# Fitting a Nanobody to a Basic, Aromatic Surface

The target was the protein component of ribonuclease P from a Hydrogenedentes bacterium, possibly a single domain of it. This protein assists an RNA enzyme that trims precursor transfer RNAs. The binder was a nanobody, a single antibody domain that usually grips through three loops, CDR1, CDR2 and CDR3. Both structures and outcomes here were computed; no affinity was measured.

Target sequence: MPGPQAFPRHERLTRKRDFETAFKSGRRSVGSAFICYVARRESQGRKFGFAVSRKVGTAVIRNRVKRYLREFFRTHRAQIDDDTHIVVVARPAAANAGYDQCVREMRRLLGEVEVMHG

Starting nanobody sequence: QVQLVETGGGLVQAGGSLRLSCAASGRILSSDLMAWFRQAPGTEREFVALILDDGFTRYADSVKGRFVISRDNDKNMAYLQMNSLKSEDTAIYYCGARPDRRDPSGRTVPGLWYWGQGTQVTVSS

The two are predicted to dock like this:
Amino acid sequence: MPGPQAFPRHERLTRKRDFETAFKSGRRSVGSAFICYVARRESQGRKFGFAVSRKVGTAVIRNRVKRYLREFFRTHRAQIDDDTHIVVVARPAAANAGYDQCVREMRRLLGEVEVMHG
Amino acid sequence: QVQLVETGGGLVQAGGSLRLSCAASGRILSSDLMAWFRQAPGTEREFVALILDDGFTRYADSVKGRFVISRDNDKNMAYLQMNSLKSEDTAIYYCGARPDRRDPSGRTVPGLWYWGQGTQVTVSS
Repeated sequence: MPGPQAFPRHERLTRKRDFETAFKSGRRSVGSAFICYVARRESQGRKFGFAVSRKVGTAVIRNRVKRYLREFFRTHRAQIDDDTHIVVVARPAAANAGYDQCVREMRRLLGEVEVMHG
Repeated sequence: QVQLVETGGGLVQAGGSLRLSCAASGRILSSDLMAWFRQAPGTEREFVALILDDGFTRYADSVKGRFVISRDNDKNMAYLQMNSLKSEDTAIYYCGARPDRRDPSGRTVPGLWYWGQGTQVTVSS
């Protein structure tokens, strides 16, 4: 497995069904740049998925937003509960957010749904 | 409380198009998830499409490329444009929404799904 500094492939949420479960039944927190959907999934591990639509911006902007989110999770994964699936939806305002702003909002949103500690 | 009313169902020939509308009353925010599900006789209700915050959509594989979900937050409406209809698309189509829910302490908790009564779509050959 990759070390703590990498975003492990097994922690990527890739199945359509798992995205649907997070949207259908997950807790939700809403910010200016992001919306988080969070579902507890017993014995399924900690997993993260991103939804960054074309309305956020160009491919360059969308890839930057995804990079910020991957870096946030890579560096904060230890503070996030196990057996938790998190889907992050980027809103158009995410196009103008710097990394520090991304981190502050993500910490707040995950705290509001009680899956991030520390 | 949210109430949802679907319209636009009917009989259509295979290959044809139909547009469903869903009018919501009550509090629906642009950040609230709206979706379409369908149920054919003798089957479980199945996911068709969802839309979040006017930019993100997801579709069931069976309808991808043929159906388009959209919403108009000012009118509190969601739509499902159904193109290239097939007989297997015959079903009752339900509009759903999942607004925020708060417990007595003000915490956001998993929202309840609200569903309309459904509108019948029948695709004939």

Residue numbers count straight along each chain, not by an antibody scheme.

The site posed a mixed chemical problem. The target offered many positive charges, among them Lys16, Lys24, Arg27, Arg28 and Arg91, which invite acidic partners. Between them lay greasy and aromatic surfaces, including Phe19, Phe23, Tyr37 and Val89, which invite nonpolar ones. A few acids, such as Glu20 and Glu114, broke the pattern. The starting nanobody answered with aspartates facing the arginines, nonpolar CDR2 side chains against Phe23, and a long CDR3. Each mutant below was built on the incumbent, the best design so far.

## Serine 31 to lysine, arginine 107 to histidine

This mutant changed one residue in CDR1 and one in CDR3. Engineered into the incumbent, the pair was predicted to loosen binding, so the incumbent stayed. Ser31 had made a backbone hydrogen bond to the target's Arg28 and rested against its Val30. Arg107 had formed a salt bridge with the target's Glu114. The mutant's modelled placement was too uncertain to show what replaced these contacts. One likely problem was the lysine, which brought positive charge towards Arg28.

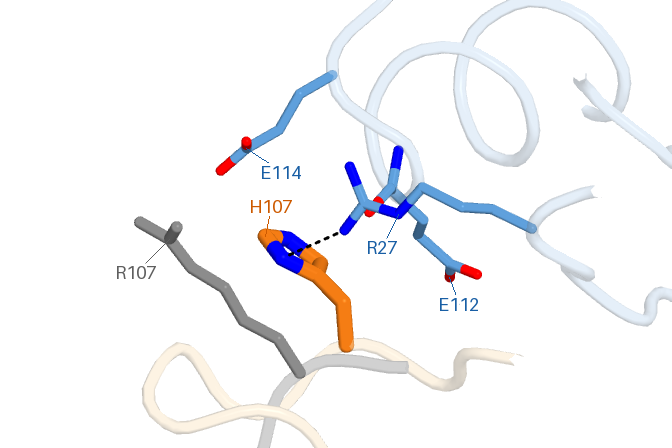
Histidine 107 replacing arginine in the binder, with target residues Arg27, Glu112 and Glu114; the old side chain is gray, the new one orange and the target's residues blue. The close-ups each come from a single predicted structure, whose polar contacts are dashed; the description keeps to bonds found in a majority of the models.

## Serine 31 to arginine, arginine 107 to tyrosine

The same two positions were edited again. For binding to the target, this pair was predicted to be harmful, and the incumbent was kept. The contacts at stake were again Ser31 with Arg28 and Val30, and Arg107 with Glu114. No reliable placement emerged for the new side chains. Tyrosine carries no charge to pair with Glu114, which may have contributed, but the two edits could not be separated.

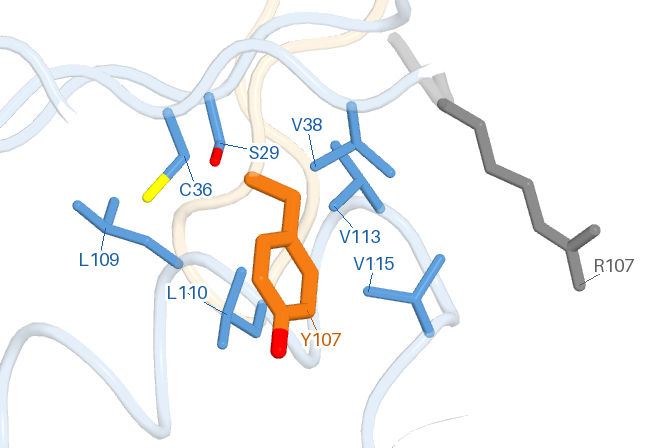
Tyrosine 107 laid onto the earlier design's pose, with target residues Ser29, Cys36, Val38, Leu109, Leu110, Val113 and Val115.

## Leucine 52 to tyrosine, arginine 107 to lysine, proline 110 to tyrosine

Here one CDR2 residue and two CDR3 residues changed together. With all three in place, the binder was predicted to underperform the incumbent, which therefore remained. Leu52 had packed against the target's Tyr37 and Val89, Arg107 had paired with Glu114, and Pro110 had rested on Arg27. The mutant's pose was unclear. Lysine kept the positive charge at 107, so the bulkier, more polar tyrosines may have been the trouble, though nothing here isolated them.

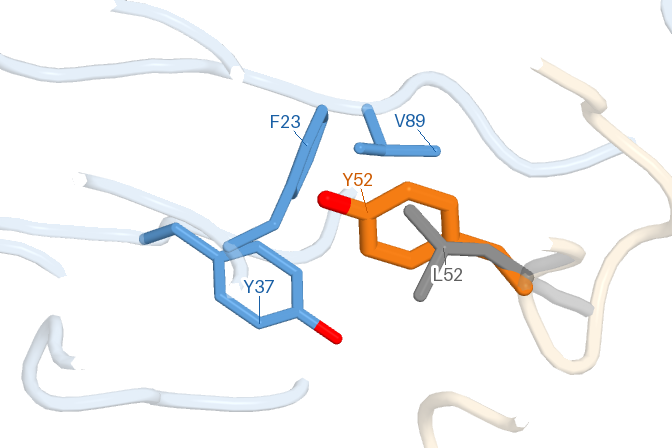
Tyrosine 52 laid onto the earlier design's pose, with target residues Phe23, Tyr37 and Val89.

## Glycine 111 to aspartate

This single edit fell in CDR3. Assuming the binder acquired it, the complex was expected to be less stable, and the incumbent stood. Gly111 had no lasting contact with the target, and the aspartate could not be placed with confidence. The contacts therefore left the result unexplained. An acid might have seemed welcome beside so basic a surface, but the charge alone did not earn a better prediction.

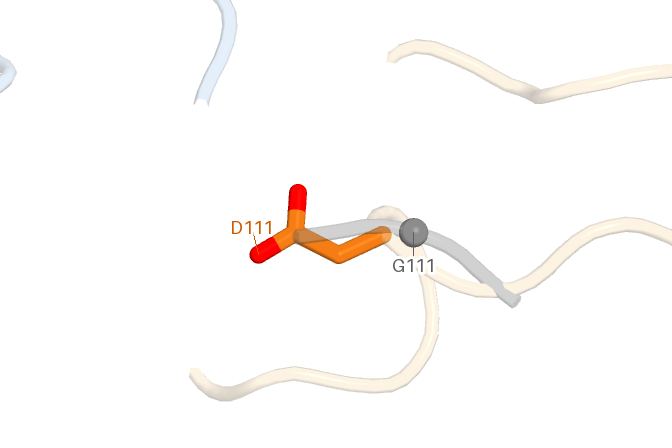
Aspartate 111 in place of glycine, with no target residue close enough to be drawn.

## Aspartate 32 to tyrosine, aspartate 100 to lysine

These edits removed an acid from CDR1 and another from CDR3. Engineered into the incumbent, they were predicted to loosen binding, and neither was carried forward. Both aspartates had formed salt bridges with the target's Arg28. Tyrosine could not replace that charge, and lysine reversed it, so repulsion from Arg28 was a plausible cause. The new arrangement itself was not resolved reliably.

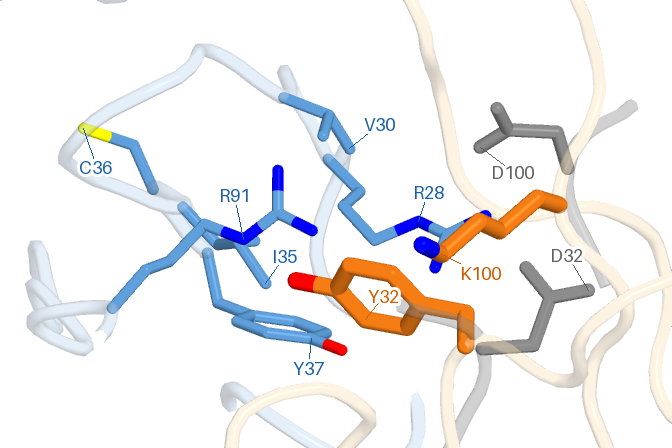
Tyrosine 32 and lysine 100 laid onto the earlier design's pose, with target residues Arg28, Val30, Ile35, Cys36, Tyr37 and Arg91.

## Phenylalanine 56 to isoleucine, proline 99 to serine, aspartate 100 to asparagine

This mutant combined a CDR2 edit with two neighbors in CDR3. For binding to the target, the trio was predicted to be harmful, so the incumbent was unchanged. Phe56 had packed on the target's Phe23, Ala51 and Val89, Pro99 had made only slight contact with Arg28, and Asp100 had bridged to Arg28. Again the pose was uncertain. Asparagine is polar but uncharged, so the loss of a charged partner for Arg28 may have mattered; the separate contributions stayed unknown.

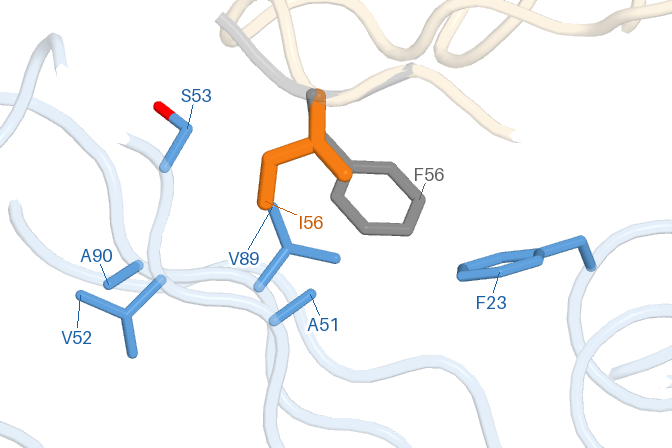
Isoleucine 56 laid onto the earlier design's pose, with target residues Phe23, Ala51, Val52, Ser53, Val89 and Ala90.

## Arginine 98 to asparagine

This edit, also in CDR3, stood alone. With it in place, the binder was predicted to underperform the incumbent, which was retained. The side chain of Arg98 had hydrogen-bonded to the target's backbone at Phe23, Lys24, Ser25 and Gly26, while also packing on Lys24 and Ser25. Asparagine can form hydrogen bonds too, but it is much shorter, and probably could not span so many partners. Its actual contacts could not be modelled confidently.

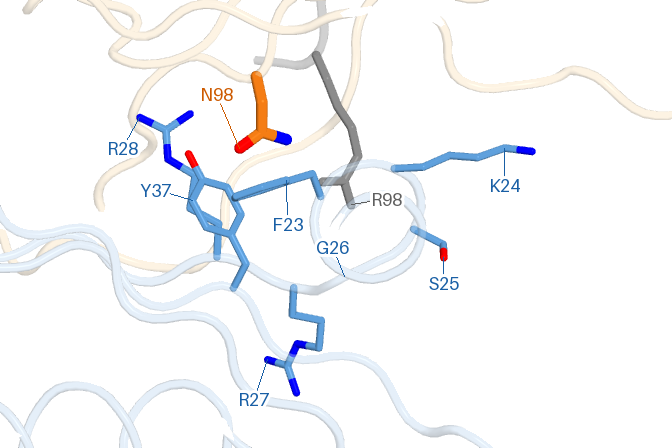
Asparagine 98 in place of arginine, with target residues Phe23, Lys24, Ser25, Gly26, Arg27, Arg28 and Tyr37.

## Arginine 58 to tyrosine, threonine 108 to proline, glycine 111 to aspartate

This mutant joined a CDR2 edit to two in CDR3. Assuming the binder acquired all three, the complex was expected to be more stable, and the mutant became the new incumbent. Arg58 had packed on the target's Phe19; Tyr58 packed on both Phe19 and Phe23, a sensible match of aromatic with aromatic. Thr108 had scarcely met the target, whereas Pro108 made a backbone hydrogen bond to Arg27 and packed on Ser29 and Glu112. Asp111 still found no stable partner.

Elsewhere, the binder's Arg102 gained a salt bridge with Glu112, while Arg98 gave up its contacts with Lys24 and Ser25. The credit belonged to the set, not to any one edit.

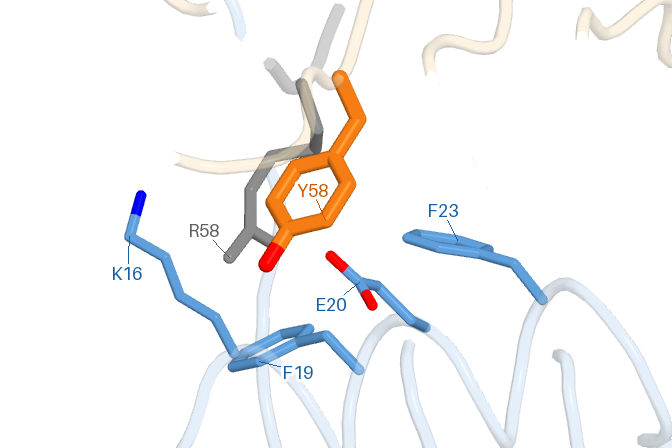
Tyrosine 58 in place of arginine, with target residues Lys16, Phe19, Glu20 and Phe23.

## Leucine 33 to proline, aspartate 111 to glycine

One edit lay in CDR1; the other restored the original glycine in CDR3. Engineered into the incumbent, the pair was predicted to tighten binding, and both edits were carried forward. Leu33 had packed on the target's Tyr37, while Pro33 packed on Arg28 instead. Asp111 had lacked a steady contact, but Gly111 formed a backbone-to-backbone hydrogen bond with Ser25. Pro108 also reached Val113.

Against this, Arg98 and Pro99 lost backbone hydrogen bonds to Arg28, and Asp100 lost its packing on Val30. The contacts gave a mixed account, and the two edits were not tested apart.

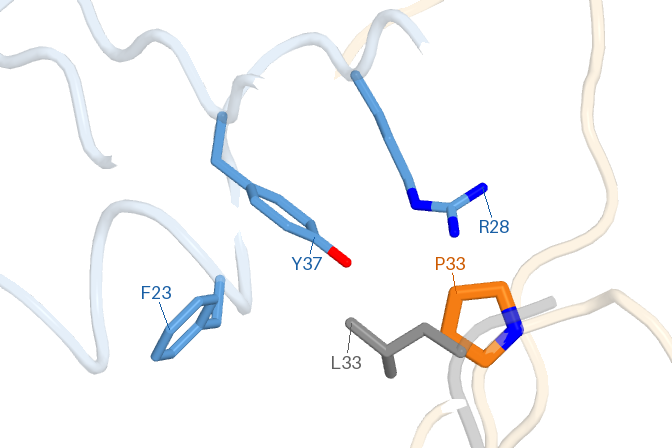
Proline 33 in place of leucine, with target residues Phe23, Arg28 and Tyr37.

## Tyrosine 58 to lysine, tyrosine 59 to phenylalanine

Two adjacent CDR2 residues changed here. For binding to the target, the pair was predicted to be strongly harmful, and the incumbent survived. Tyr58 had packed on the target's Phe19 and Phe23; Lys58 kept no steady contact. Residue 59 had none before or after. A charged lysine was probably a poor replacement for an aromatic ring against two phenylalanines.

The binder's Asp54 also lost its salt bridge with Arg91. Asp32 regained one with Arg28, yet the overall prediction was still much worse.

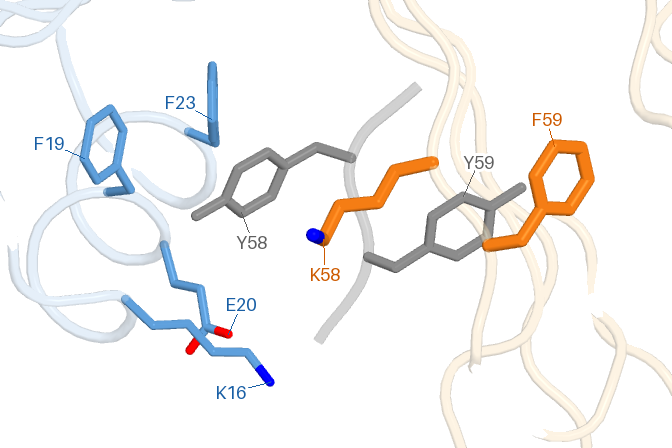
Lysine 58 and phenylalanine 59 in place of two tyrosines, with target residues Lys16, Phe19, Glu20 and Phe23.

## Leucine 50 to phenylalanine

This CDR2 edit enlarged a nonpolar side chain. With it in place, the binder was predicted to underperform the incumbent, which held its place. Both Leu50 and Phe50 packed on the target's Phe23, so the direct contact did not distinguish them. Leu52 gained packing on Val89 and Tyr58 gained packing on Glu20, but Asp54 lost its salt bridge with Arg91. The loss of that charge pairing was one possible reason for the result.

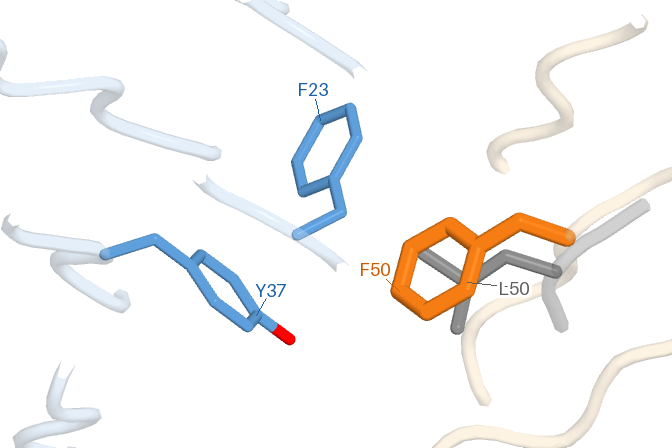
Phenylalanine 50 in place of leucine, with target residues Phe23 and Tyr37.

## Proline 33 to tyrosine, tryptophan 113 to tyrosine

This mutant altered CDR1 and the far end of CDR3. Assuming the binder acquired both edits, the complex was expected to be much less stable, so the incumbent was kept. Pro33 had packed on the target's Arg28. Tyr33 instead packed on Tyr37, and its side chain hydrogen-bonded to the backbone of Phe23. Trp113 had both packed on Lys24 and hydrogen-bonded to its backbone; Tyr113 kept only the packing.

Phe56 lost contact with Phe23 and Ala51, and Tyr58 lost Phe19. This erosion of nonpolar contact may have outweighed the new polar ones, but the edits shared the blame.

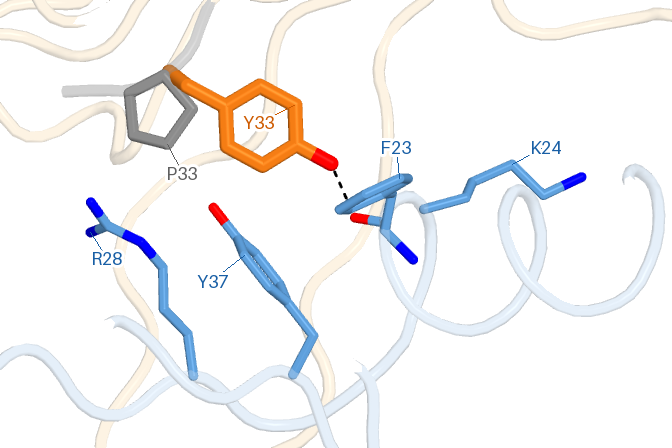
Tyrosine 33 in place of proline, with target residues Phe23, Lys24, Arg28 and Tyr37.

## Leucine 50 to isoleucine, tyrosine 58 to histidine, proline 108 to tryptophan

Two CDR2 edits were paired with one in CDR3. Engineered into the incumbent, the trio was predicted to loosen binding greatly, and none was adopted. Ile50 still packed on the target's Phe23. His58 packed on Lys16 instead of Phe19 and Phe23, and Trp108 kept Arg28 but lost Glu112 and Val113. Asp54 also lost its bridge to Arg91. The more polar histidine may have suited the phenylalanines poorly, but this mutant could not isolate its effect.

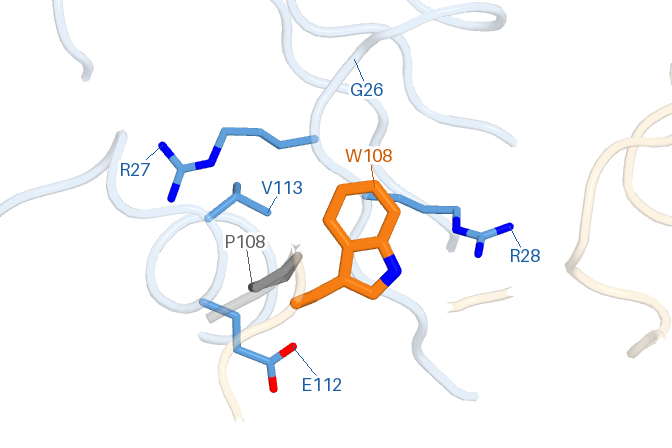
Tryptophan 108 in place of proline, with target residues Gly26, Arg27, Arg28, Glu112 and Val113.

## Tryptophan 113 to phenylalanine

This single edit replaced one CDR3 aromatic with a smaller one. For binding to the target, it was predicted to be highly beneficial, and the mutant became the incumbent. Trp113 had packed on the target's Lys24 and hydrogen-bonded to its backbone. Phe113 kept the packing but not the hydrogen bond, while Phe56 gained contact with Ser53. These changes did not fully explain so large a gain. Phenylalanine's smaller, wholly nonpolar side chain may have suited the spot better.

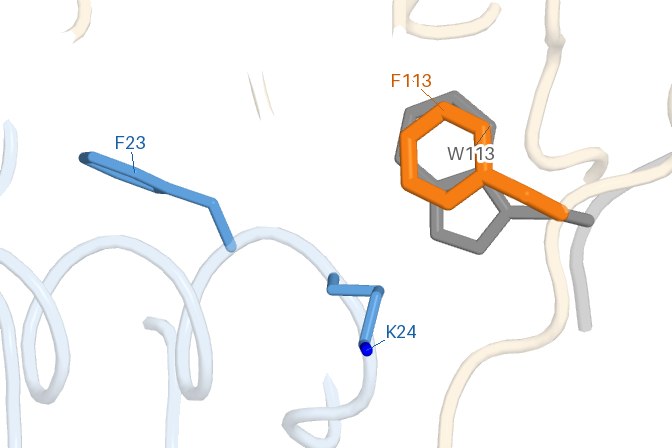
Phenylalanine 113 in place of tryptophan, with target residues Phe23 and Lys24.

## Tyrosine 58 to histidine

This CDR2 edit was now tried alone. With it in place, the binder was predicted to underperform the incumbent by a wide margin, and the tyrosine stayed. Tyr58 had packed on the target's Lys16, Phe19 and Phe23. His58 kept Lys16 and gained both packing and a hydrogen bond with Glu20, but lost the two phenylalanines. The likely lesson was that a polar contact did not repay the lost aromatic ones. Asp32 also regained its salt bridge with Arg28, without rescuing the prediction.

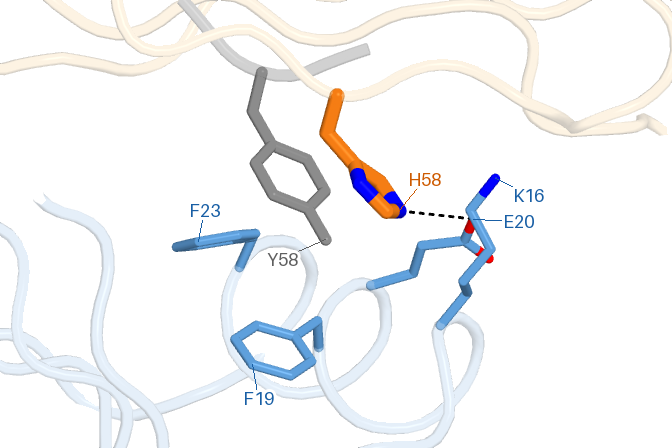
Histidine 58 in place of tyrosine, with target residues Lys16, Phe19, Glu20 and Phe23.

## Leucine 52 to isoleucine, glycine 111 to aspartate

This mutant changed one residue in CDR2 and one in CDR3. Assuming the binder acquired both, the complex was expected to be much less stable, and the incumbent remained. Leu52 had touched the target only lightly, while Ile52 packed on Phe23 and Tyr37. Asp111 gained a salt bridge with Arg28 but gave up Gly111's backbone hydrogen bond with Ser25. Pro33 and Arg98 both lost packing on Arg28, and the bridge to Arg91 passed from Asp54 to Asp53. The added contacts did not account for the poor prediction, and the edits were not separated.

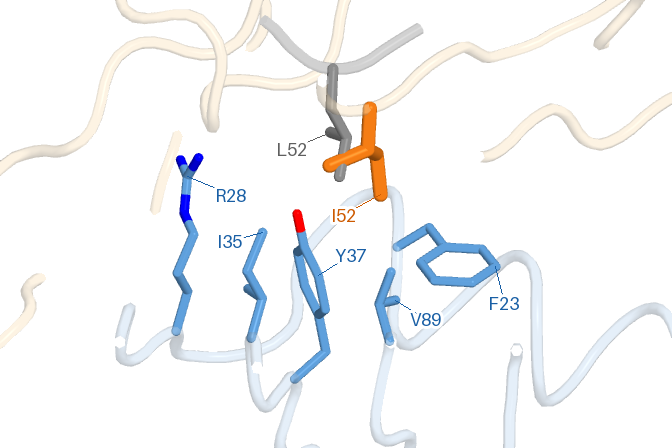
Isoleucine 52 in place of leucine, with target residues Phe23, Arg28, Ile35, Tyr37 and Val89.

## The best design

The best design was the mutant that gained phenylalanine 113. It differed from the start by leucine 33 to proline, arginine 58 to tyrosine, threonine 108 to proline and tryptophan 113 to phenylalanine. It was predicted to bind far better than the start, through a confidently modelled interface.

Final nanobody sequence: QVQLVETGGGLVQAGGSLRLSCAASGRILSSDPMAWFRQAPGTEREFVALILDDGFTYYADSVKGRFVISRDNDKNMAYLQMNSLKSEDTAIYYCGARPDRRDPSGRPVPGLFYWGQGTQVTVSS

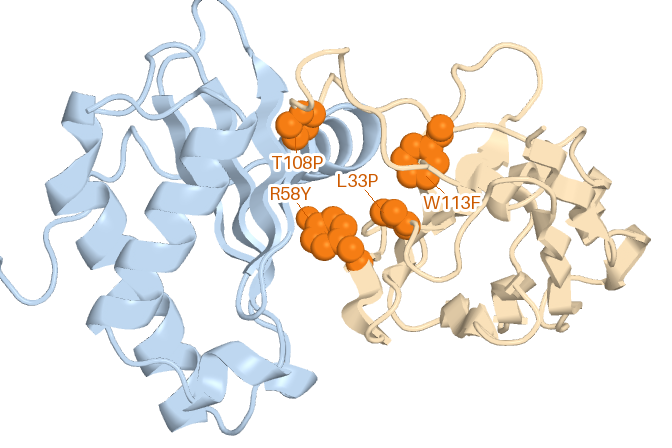
The whole final complex, with the target pale blue, the binder pale orange and the side chains that differ from the start shown as orange spheres.

## What this target wanted from a binder

The predictions most clearly favored an aromatic, largely nonpolar side chain at position 58, facing the target's Phe19 and Phe23. Tyrosine filled that role; histidine alone was much worse, and lysine fared badly in a paired mutant. Position 113 favored phenylalanine over tryptophan against Lys24. Tyrosine there failed only alongside another edit, so its own effect was unresolved.

Leu50 and Phe56 completed the nonpolar CDR2 surface around Phe23. Enlarging residue 50 to phenylalanine was unfavorable, while isoleucine at either position was tested only in combination. Proline at 33 and 108 belonged to the best design, but neither was tested alone.

Among polar contacts, the predictions favored a long, hydrogen-bonding arginine at 98, reaching the target's backbone. Arg107 paired with Glu114, and every mutant that replaced it did worse, always with other edits present. Asp54 and Asp61 answered Arg91 and Lys16, although neither aspartate was itself edited. Glycine was the safer choice at 111: aspartate alone was unfavorable in the starting design, though it also appeared in one improved set.

The predictions advised against placing new positive charge near Arg28 or Lys16, with the caution that those edits came in combinations. They also warned against counting salt bridges: Asp32 regained its bridge to Arg28 in several much poorer mutants, and the best design did without it. Here, preserving the aromatic and nonpolar fit appeared to matter more than adding another charged contact.